# Redesigning a Minibinder Against L-Rhamnose Mutarotase, Change by Change

The target is L-rhamnose mutarotase from Hyphomicrobiales.

Target sequence: MPRHAWVLEVRPGFEDEYKRRHDEIWPELVEEIRRAGQRNYAVFRHGLTLFGTFECDDIEKVYAVMKDSEVFKRWGAFNANIMKAEINPETGYPYLLPKAWELEG

Starting binder, the first baseline: GLLERLEALQEFIMNIMKKLEKKKGMEELYIKFGAAFVIVESLVDAEKRAEKSKDKEKKKKVEEKIEKKLEKVIKAVGELLKELANQ

Backbone model:
């Protein structure tokens, strides 16, 4: 299952609030993530930089689900004051990082 | 200039969101201002990129599109302010 990654930013002073909001993630957003086929999703933070990773069999399905997802849009709007999430207008999802290297297995 | 106007609107919306975040009954309005903030921040980023352009004609066309979108979001924020005033 291919692994993907994105990088985003939390705004200064909102590092703990980011974790709190994600610990209280909306159940309907979790349903959208699962419907999109994303699995093994984790977010790491270093300073103000957020690194998200997930696996999926079909990245185009992720884009299609999230582009039309009112729940995903509302989640972005809800968090707008604590983080900056640059969205790729072509996909409706954050820009994915090019994979630099991966160890098989 | 255009960037300064965009950043002023961005800060204005952020300040409203800070006031609404902790108020019961304001959750939907808070999210609506958040949606406006996302749009304005994307316009700030687009204008910053346009200012780096060496092609003056392309820069002018991009900034015209940004101006049109700014007018739409100003109207949307105005409607949200009317909603807020009725609370």
């Amino acid at each position: 299952m291919p692994r993907h990654a994105w990088v985003l930013e939390v705004r200064p002073g909102f590092e703990d609030e980011y974790k709190r909001r994600h610990d209280e993630i909306w159940p309907e957003l979790v349903e959208e993530i699962r419907r999109a086929g994303q699995r093994n999703y984790a977010v790491f933070r270093h300073g103000l930089t957020l690194f998200g990773t997930f696996e999926c069999d079909d990245i185009e399905k992720v884009y299609a689900v999230m582009k039309d997802s009112e729940v995903f849009k509302r989640w972005g709007a809800f968090n707008a004051n604590i983080m900056k999430a640059e969205i790729n207008p072509e996909t409706g999802y954050p820009y994915l990082l090019p994979k630099a290297w991966e160890l098989e297995g | 200039g255009l960037l300064e106007r965009l950043e002023a609107l961005q800060e204005f919306i952020m300040n409203i969101m800070k006031k609404l975040e902790k108020k019961k009954g304001m959750e939907e309005l808070y999210i609506k201002f958040g949606a406006a903030f996302v749009i304005v921040e994307s316009l700030v980023d687009a204008e910053k990129r346009a200012e780096k352009s060496k092609d003056k004609e392309k820069k002018k066309k991009v900034e015209e599109k940004i101006e049109k979108k700014l007018e739409k979001v100003i109207k949307a924020v105005g409607e949200l302010l009317k909603e807020l005033a009725n609370q």

Every structure and every binding effect described here was computed; nothing was measured in a laboratory.

## 1. Y30F/F37Y/E41R

Carrying Y30F/F37Y/E41R, all on the binder's second helix, the binder was predicted to form a weaker interaction with the target than the baseline did, so the baseline stayed as it was. Tyr30 had hydrogen-bonded to the target's Asn81 and to the backbone of Phe78; Phe30 kept only nonpolar contact with those residues. Tyr37 still touched Ala80 but lost Arg11. At position 41, a glutamate salt-bridged to Arg11 became an arginine grazing Met83 and Ala85. A likely reason is the loss of polar and charged partners, though the three changes can't be separated.

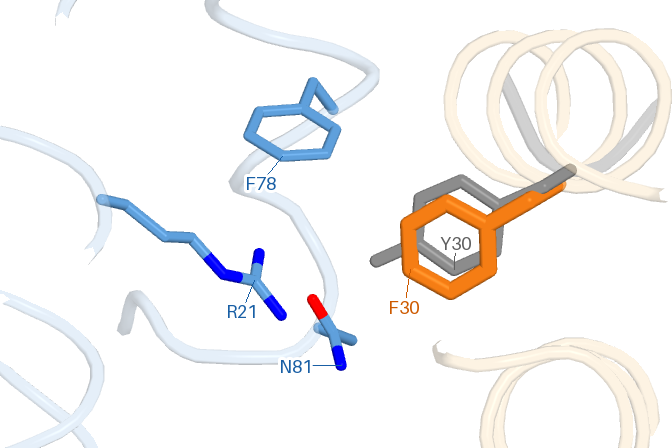
Y30F in close-up, with the old side chain in gray, the new one in orange and target residues Arg21, Phe78 and Asn81 in blue. Throughout, dashed lines are the polar contacts of just the one model drawn; only those that persist from model to model count as bonds in the text.

## 2. E41M

For the E41M variant, predicted binding to the target deteriorated badly, and the baseline was kept. Glu41, on helix 2, had formed a salt bridge with the target's Arg11 and lain along Lys84. Met41 has no charge to offer either one, and it made only light contact with Arg11, Ala80 and Met83. The neighboring salt bridge from the binder's Asp45 to Lys84 disappeared as well. Replacing an acid that faces two basic target residues with a neutral side chain probably cost this design much of its electrostatic attraction.

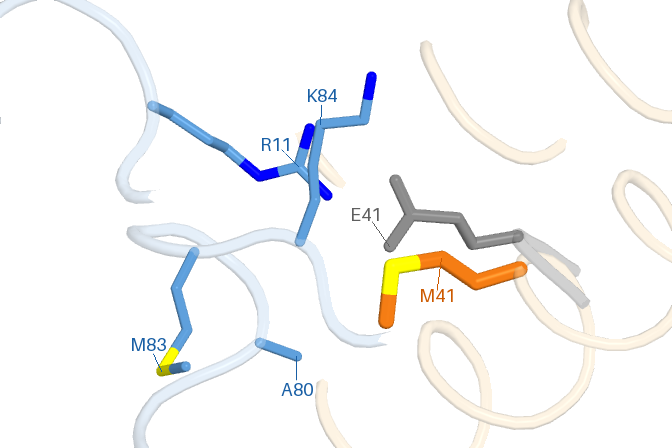
E41M in close-up, drawn with target residues Arg11, Ala80, Met83 and Lys84.

## 3. I31Q

This binder, carrying I31Q, fell far short of the baseline in predicted binding, and the change was dropped. Ile31 sits on helix 2, where it had nestled among the target's Trp26, Arg74 and Phe78. Gln31 gained a hydrogen bond to the backbone of Arg74 and still touched Phe78, but its contact with Trp26 was gone, as was the salt bridge between the binder's Glu28 and Arg74. The likely reason is that a polar side chain suits this largely greasy contact less well than isoleucine, and the new hydrogen bond did not make up for it.

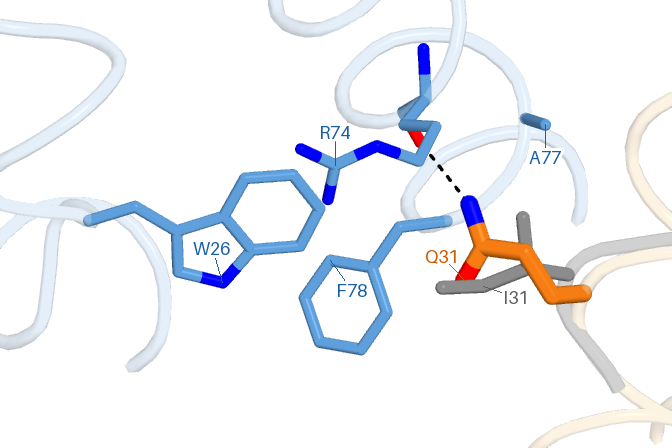
I31Q in close-up, drawn with target residues Trp26, Arg74, Ala77 and Phe78.

## 4. E21D

Bottom line on E21D: improved binding, by prediction, and Asp21 was carried into a new baseline. Residue 21 lies in the loop between the binder's first two helices. Before and after, its acidic group formed a salt bridge with the target's Arg21 and a hydrogen bond to Asn81, while sitting near the like-charged Glu17. Aspartate keeps the negative charge on a shorter side chain, which may fit this spot better. The contacts themselves hardly explain the gain, since the only other difference was the binder's Lys22 moving close to the target's Arg20, another positive charge.

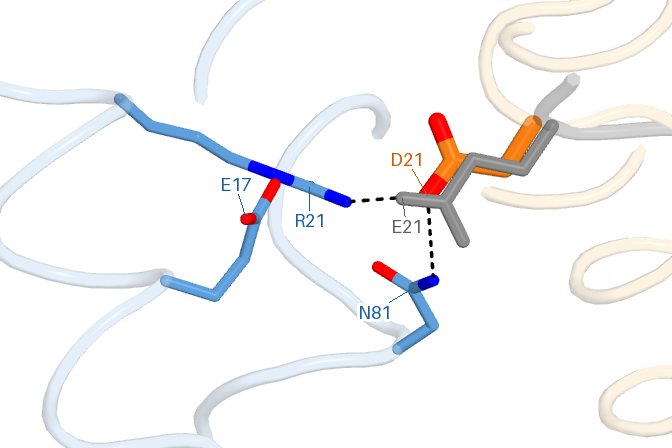
E21D in close-up, drawn with target residues Glu17, Arg21 and Asn81.

## 5. M14V/D45N

Carrying M14V/D45N, the binder was predicted to interact far more weakly with the target than the baseline, which now included Asp21 and remained in place. Val14, on helix 1, still rested against the target's Asn81, though with a smaller side chain than methionine. On helix 2, Asn45 lost the charge that had paired Asp45 with Lys84 and merely grazed Glu86. Glu41 also drew away from Lys84, while the binder's Arg49 picked up a salt bridge with Glu86. Less bulk at 14 and less charge at 45 are both plausible causes, but the contacts don't fully account for so large a drop.

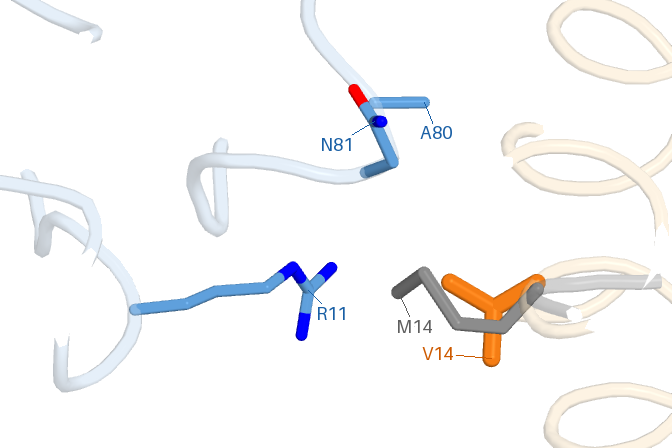
M14V in close-up, drawn with target residues Arg11, Ala80 and Asn81.

## 6. A35Y/F37L/E41M

For the A35Y/F37L/E41M variant, binding to the target probably improved, and all three changes joined the baseline. Ala35 had scarcely reached the target; Tyr35 spread over Lys73, Arg74 and Ala77. Leu37 kept Ala80 and exchanged Arg11 for Asn81, while Met41 gave up its charged contacts and settled against Ala80. The binder's Arg49 gained a salt bridge with Glu86, although Asp45 lost its bridge to Lys84 and now sat near Glu86, a like charge. The broad new contact from Tyr35 may have helped most. E41M had looked very costly by itself in the starting design, so its effect seems to depend on its surroundings.

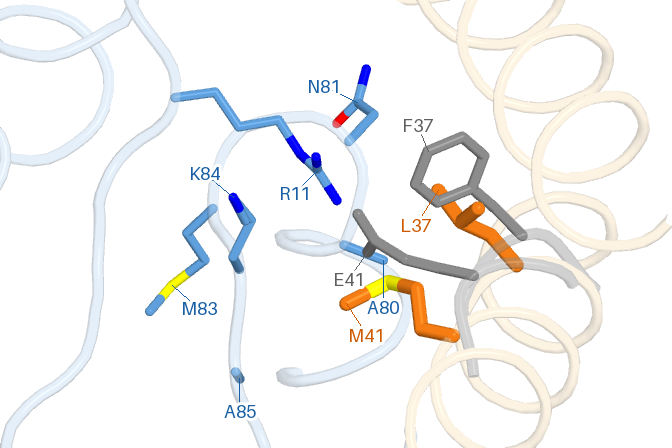
F37L and E41M in close-up, drawn with target residues Arg11, Ala80, Asn81, Met83, Lys84 and Ala85.

## 7. K18N/E71K

Shown here is the binder carrying K18N/E71K, which outperformed the baseline in predicted binding and replaced it. Lys18, on helix 1, had only skimmed the target's Asn81; Asn18 formed a hydrogen bond with it. Position 71, on helix 3, had no steady contact with the target as either glutamate or lysine. Elsewhere, the binder's Ile31 and Val38 came to rest against Ala77. The polar match between two asparagines is a reasonable explanation, but the changes came together, so a contribution from Lys71 can't be ruled out.

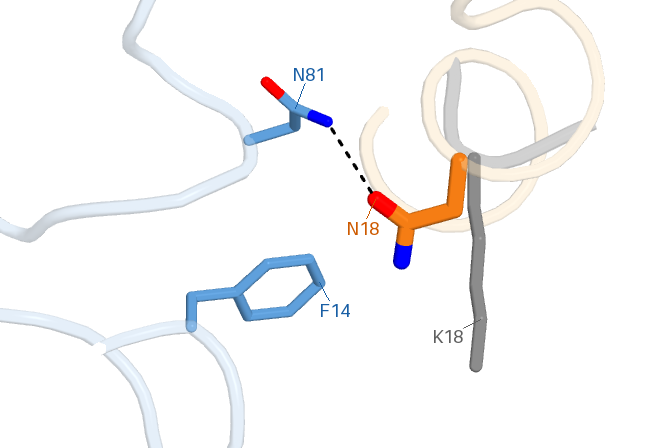
K18N in close-up, drawn with target residues Phe14 and Asn81.

## 8. E28L

Bottom line on E28L: binding about unaffected, as far as the prediction can tell, and the baseline kept its glutamate. Glu28, on helix 2, formed a salt bridge with the target's Arg74. Leu28 cannot, and it found no steady contact of its own. The bridge therefore seems to contribute little here, perhaps because Arg74 is already covered by the binder's Ile31 and Tyr35.

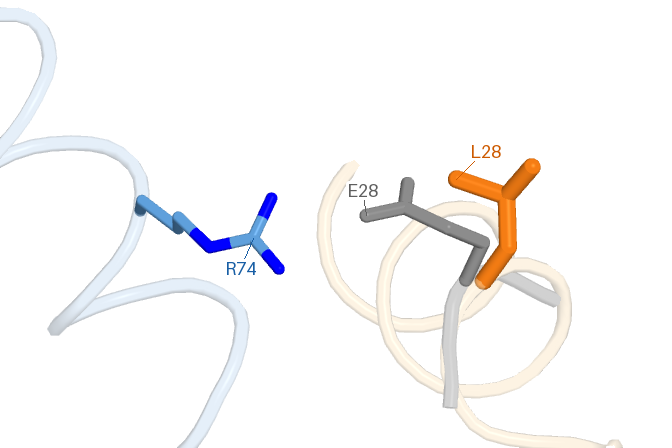
E28L in close-up, drawn with target residue Arg74.

## 9. M17I/E28H

Carrying M17I/E28H, the binder was predicted to form a much weaker interaction with the target than the baseline, which stayed unchanged. Ile17, on helix 1, still met the target's Asn81, as Met17 had. His28 lost the salt bridge to Arg74, a loss that E28L had tolerated. Further along helix 2, Tyr30 lost its nonpolar contact with Asn81, and both Ile31 and Val38 came away from Ala77. Swapping flexible methionine for branched isoleucine may have disturbed the fit between helix and target, but a harmful effect from His28 remains possible.

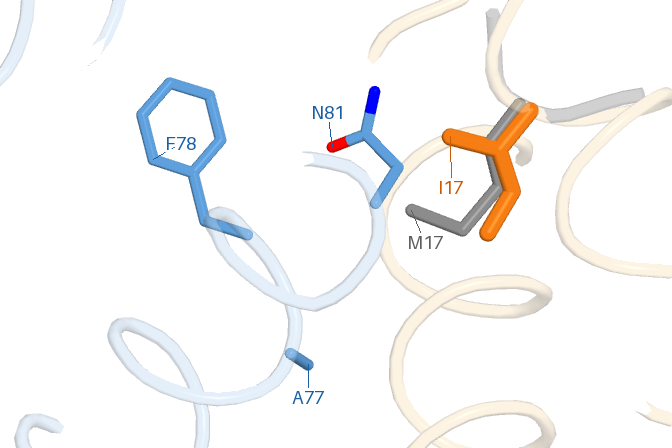
M17I in close-up, drawn with target residues Ala77, Phe78 and Asn81.

## 10. N18Q/G34W/D45K

For the N18Q/G34W/D45K variant, predicted binding deteriorated sharply, and none of the changes was kept. The model could not settle on a trustworthy placement for this binder, so there are no new contacts to interpret. In the baseline, Asn18 hydrogen-bonded to the target's Asn81, Gly34 passed close to Ala77 and Ala80, and Asp45 lay against Glu86. Tryptophan is the largest side chain and glycine has none, so crowding at position 34 is a likely culprit, though the other two changes may share the blame.

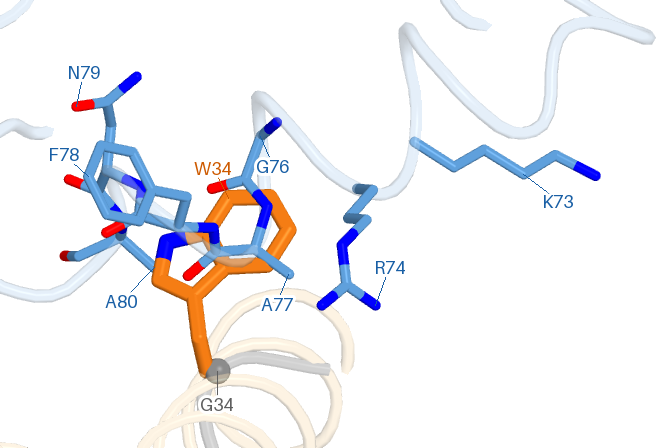
G34W in close-up, with the variant laid onto the earlier design's pose and target residues Lys73, Arg74, Gly76, Ala77, Phe78, Asn79 and Ala80 drawn.

## 11. M17L/N18T/L37I

This binder, carrying M17L/N18T/L37I, underperformed the baseline by a wide margin in predicted binding, so the baseline held. Leu17 still rested on the target's Asn81. Thr18 lost the hydrogen bond that Asn18 had made to that residue and touched nothing steadily, while Ile37 only brushed Ala80, where Leu37 had sat firmly. Val38 also lost Ala77, although Asp21 regained a hydrogen bond to Asn81. Weaker contact from both helices fits the result, but the three changes can't be ranked.

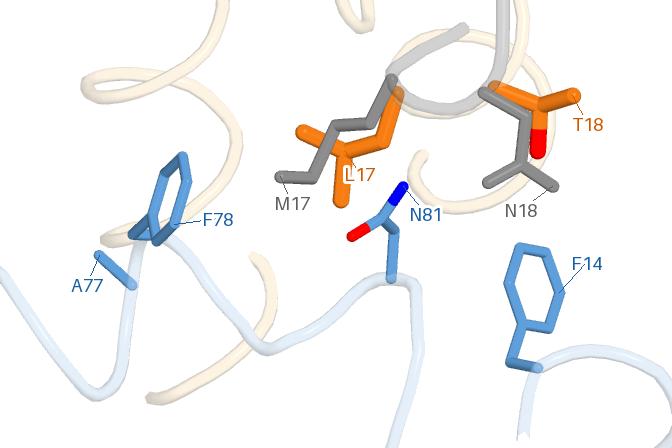
M17L and N18T in close-up, drawn with target residues Phe14, Ala77, Phe78 and Asn81.

## 12. G34F/Y35F

Bottom line on G34F/Y35F: much poorer binding, by prediction, with the baseline left alone. Once again the model gave no reliable placement, so any explanation has to start from the baseline. There, Gly34 ran close to the target's Ala77 and Ala80, and Tyr35 lay across Lys73, Arg74 and Ala77. Phe35 would differ from tyrosine only by a missing hydroxyl, whereas Phe34 puts a whole ring where there was no side chain. Crowding at 34 is the likelier cause, though not an isolated one.

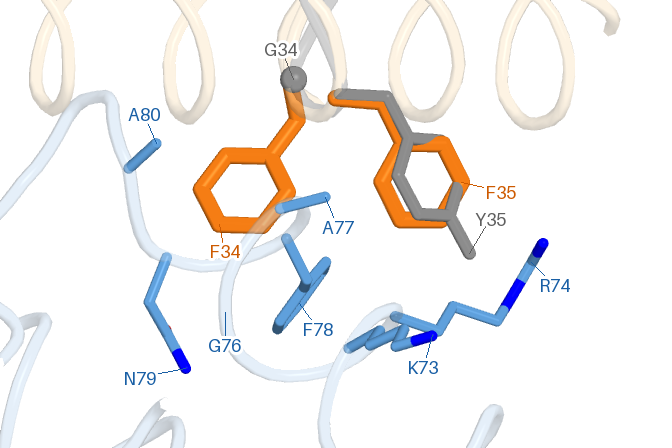
G34F and Y35F in close-up, with the variant laid onto the earlier design's pose and target residues Lys73, Arg74, Gly76, Ala77, Phe78, Asn79 and Ala80 drawn.

## 13. Y30W/I31W/Y35W

Carrying Y30W/I31W/Y35W, the binder was predicted to hold the target far less strongly than the baseline, which was retained. Trp30 kept its contact with the target's Phe78 but lost the hydrogen bonds Tyr30 had made to Arg21, Asn81 and the backbone of Phe78. Trp31 held on to Arg74, Ala77 and Phe78 and added Trp26; Trp35 touched the same three residues as Tyr35. Extra aromatic surface evidently did not compensate, and the lost hydrogen bonds at position 30 are the clearest difference.

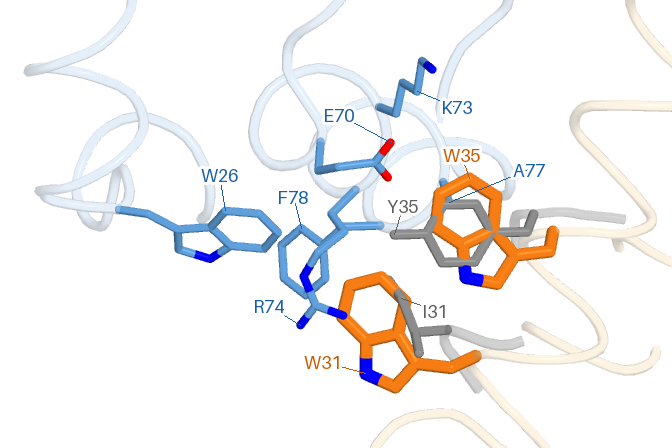
I31W and Y35W in close-up, drawn with target residues Trp26, Glu70, Lys73, Arg74, Ala77 and Phe78.

## 14. I31V/Y35M

For the I31V/Y35M variant, binding to the target probably deteriorated, and the baseline stood. Val31, a carbon shorter than isoleucine, lost Phe78 and only skimmed Arg74 and Ala77. Met35 still covered Lys73, Arg74 and Ala77, but without an aromatic ring. The binder's Val38 also lost its contact with Ala77. The shortened reach at position 31 offers a simple reason, with some cost from Met35 also possible.

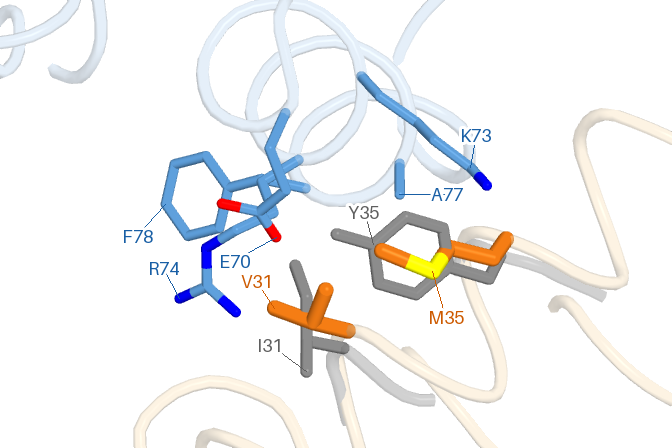
I31V and Y35M in close-up, drawn with target residues Glu70, Lys73, Arg74, Ala77 and Phe78.

## 15. I31Q

Shown here is the binder carrying I31Q, which roughly matched the baseline in predicted binding and did not replace it. The same change had been very costly in the starting design. This time Gln31 lost Ala77 but kept Arg74 and Phe78, and added a hydrogen bond to the backbone of Arg74, while no other contact was lost. The later baseline also has Tyr35 covering Arg74 and Ala77, which may make it more tolerant of a polar residue at 31.

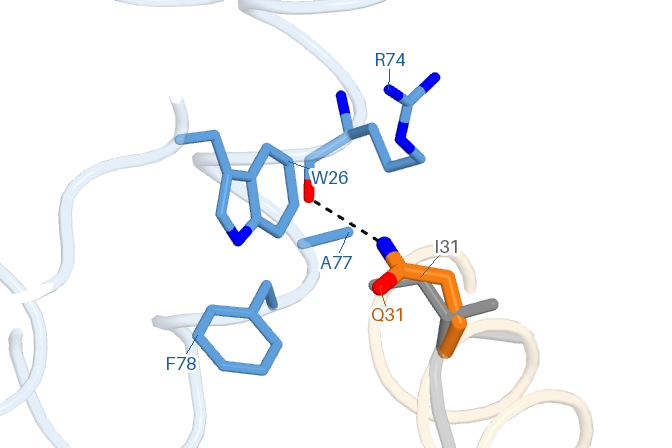
I31Q in close-up, drawn with target residues Trp26, Arg74, Ala77 and Phe78.

## 16. L37M/V44I/E47Q

Bottom line on L37M/V44I/E47Q: binding predicted to be about unaffected, with the baseline unchanged. Met37 rested on the target's Ala80 just as Leu37 had. Positions 44 and 47, also on helix 2, had no steady contact with the target before or after. The binder's Gln10 gained a hydrogen bond to Arg11, with no visible benefit. Leucine and methionine are both flexible and nonpolar, which may be why they were interchangeable here.

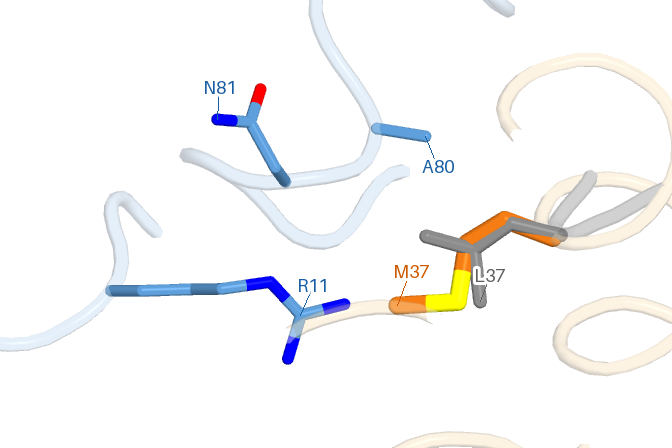
L37M in close-up, drawn with target residues Arg11, Ala80 and Asn81.

## 17. K22R/I31H

Carrying K22R/I31H, the binder was predicted to form a weaker interaction with the target than the baseline, so neither change was adopted. Arg22, in the loop, behaved as Lys22 had: a salt bridge with the target's Glu17, and like charges nearby at Arg20 and Arg21. His31 touched Trp26, Arg74 and Phe78 but lost Ala77. Since the contacts at 22 were unchanged, the more polar ring at 31 is the likelier cause, though the pairing leaves some doubt.

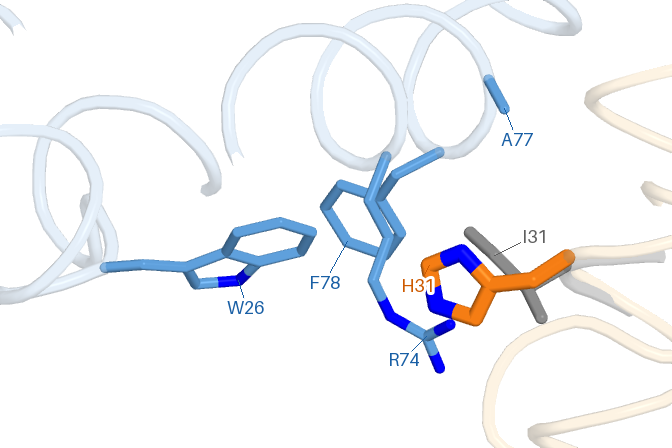
I31H in close-up, drawn with target residues Trp26, Arg74, Ala77 and Phe78.

## The final design

The best design overall was the K18N/E71K variant from the seventh trial, which also carries E21D and A35Y/F37L/E41M. It was predicted to bind far better than the starting binder.

Final sequence: GLLERLEALQEFIMNIMNKLDKKKGMEELYIKFGYALVIVMSLVDAEKRAEKSKDKEKKKKVEEKIEKKLKKVIKAVGELLKELANQ

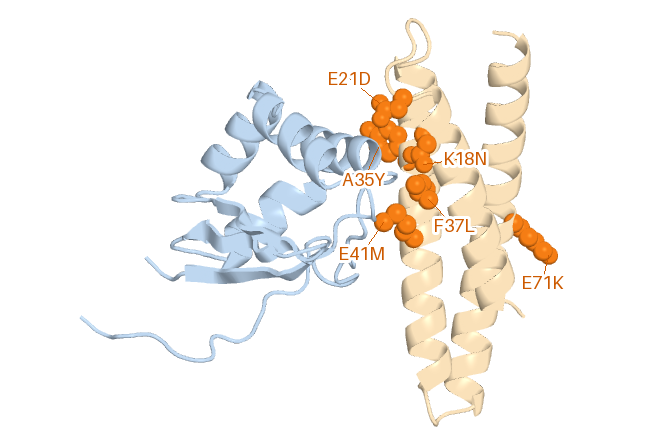
The whole final complex, with the target in pale blue, the binder in pale orange and the side chains that differ from the start as orange spheres.

## What this target wants from a binder

The predictions favor a binder whose second helix lies against the target's Arg74, Ala77, Phe78 and Ala80, supported by its first helix and loop around Asn81. Tyrosine suits position 30, where it combines ring contact with hydrogen bonds; both variants that replaced it did worse, though always alongside other changes. Position 31 favors isoleucine. Valine, histidine and tryptophan appeared only in weaker combinations, while glutamine was costly early and neutral later. Position 35 favors a broad tyrosine, and 37 a flexible nonpolar side chain such as leucine or methionine.

On the first helix, methionine at 17 and asparagine at 18 look worth keeping, since every combination that altered them from the final design lost ground. In the loop, aspartate at 21 is the best-supported choice, having been tested alone, and a positive charge at 22 can pair with Glu17. The salt bridge from Glu28 to Arg74 appears dispensable.

The main thing to avoid is bulk at glycine 34: both variants with an aromatic ring there lost their reliable placement, although other changes came with it. Position 41 calls for care, because methionine was harmful alone in the starting design yet present in the improved trio. A side chain here is best judged together with its neighbors.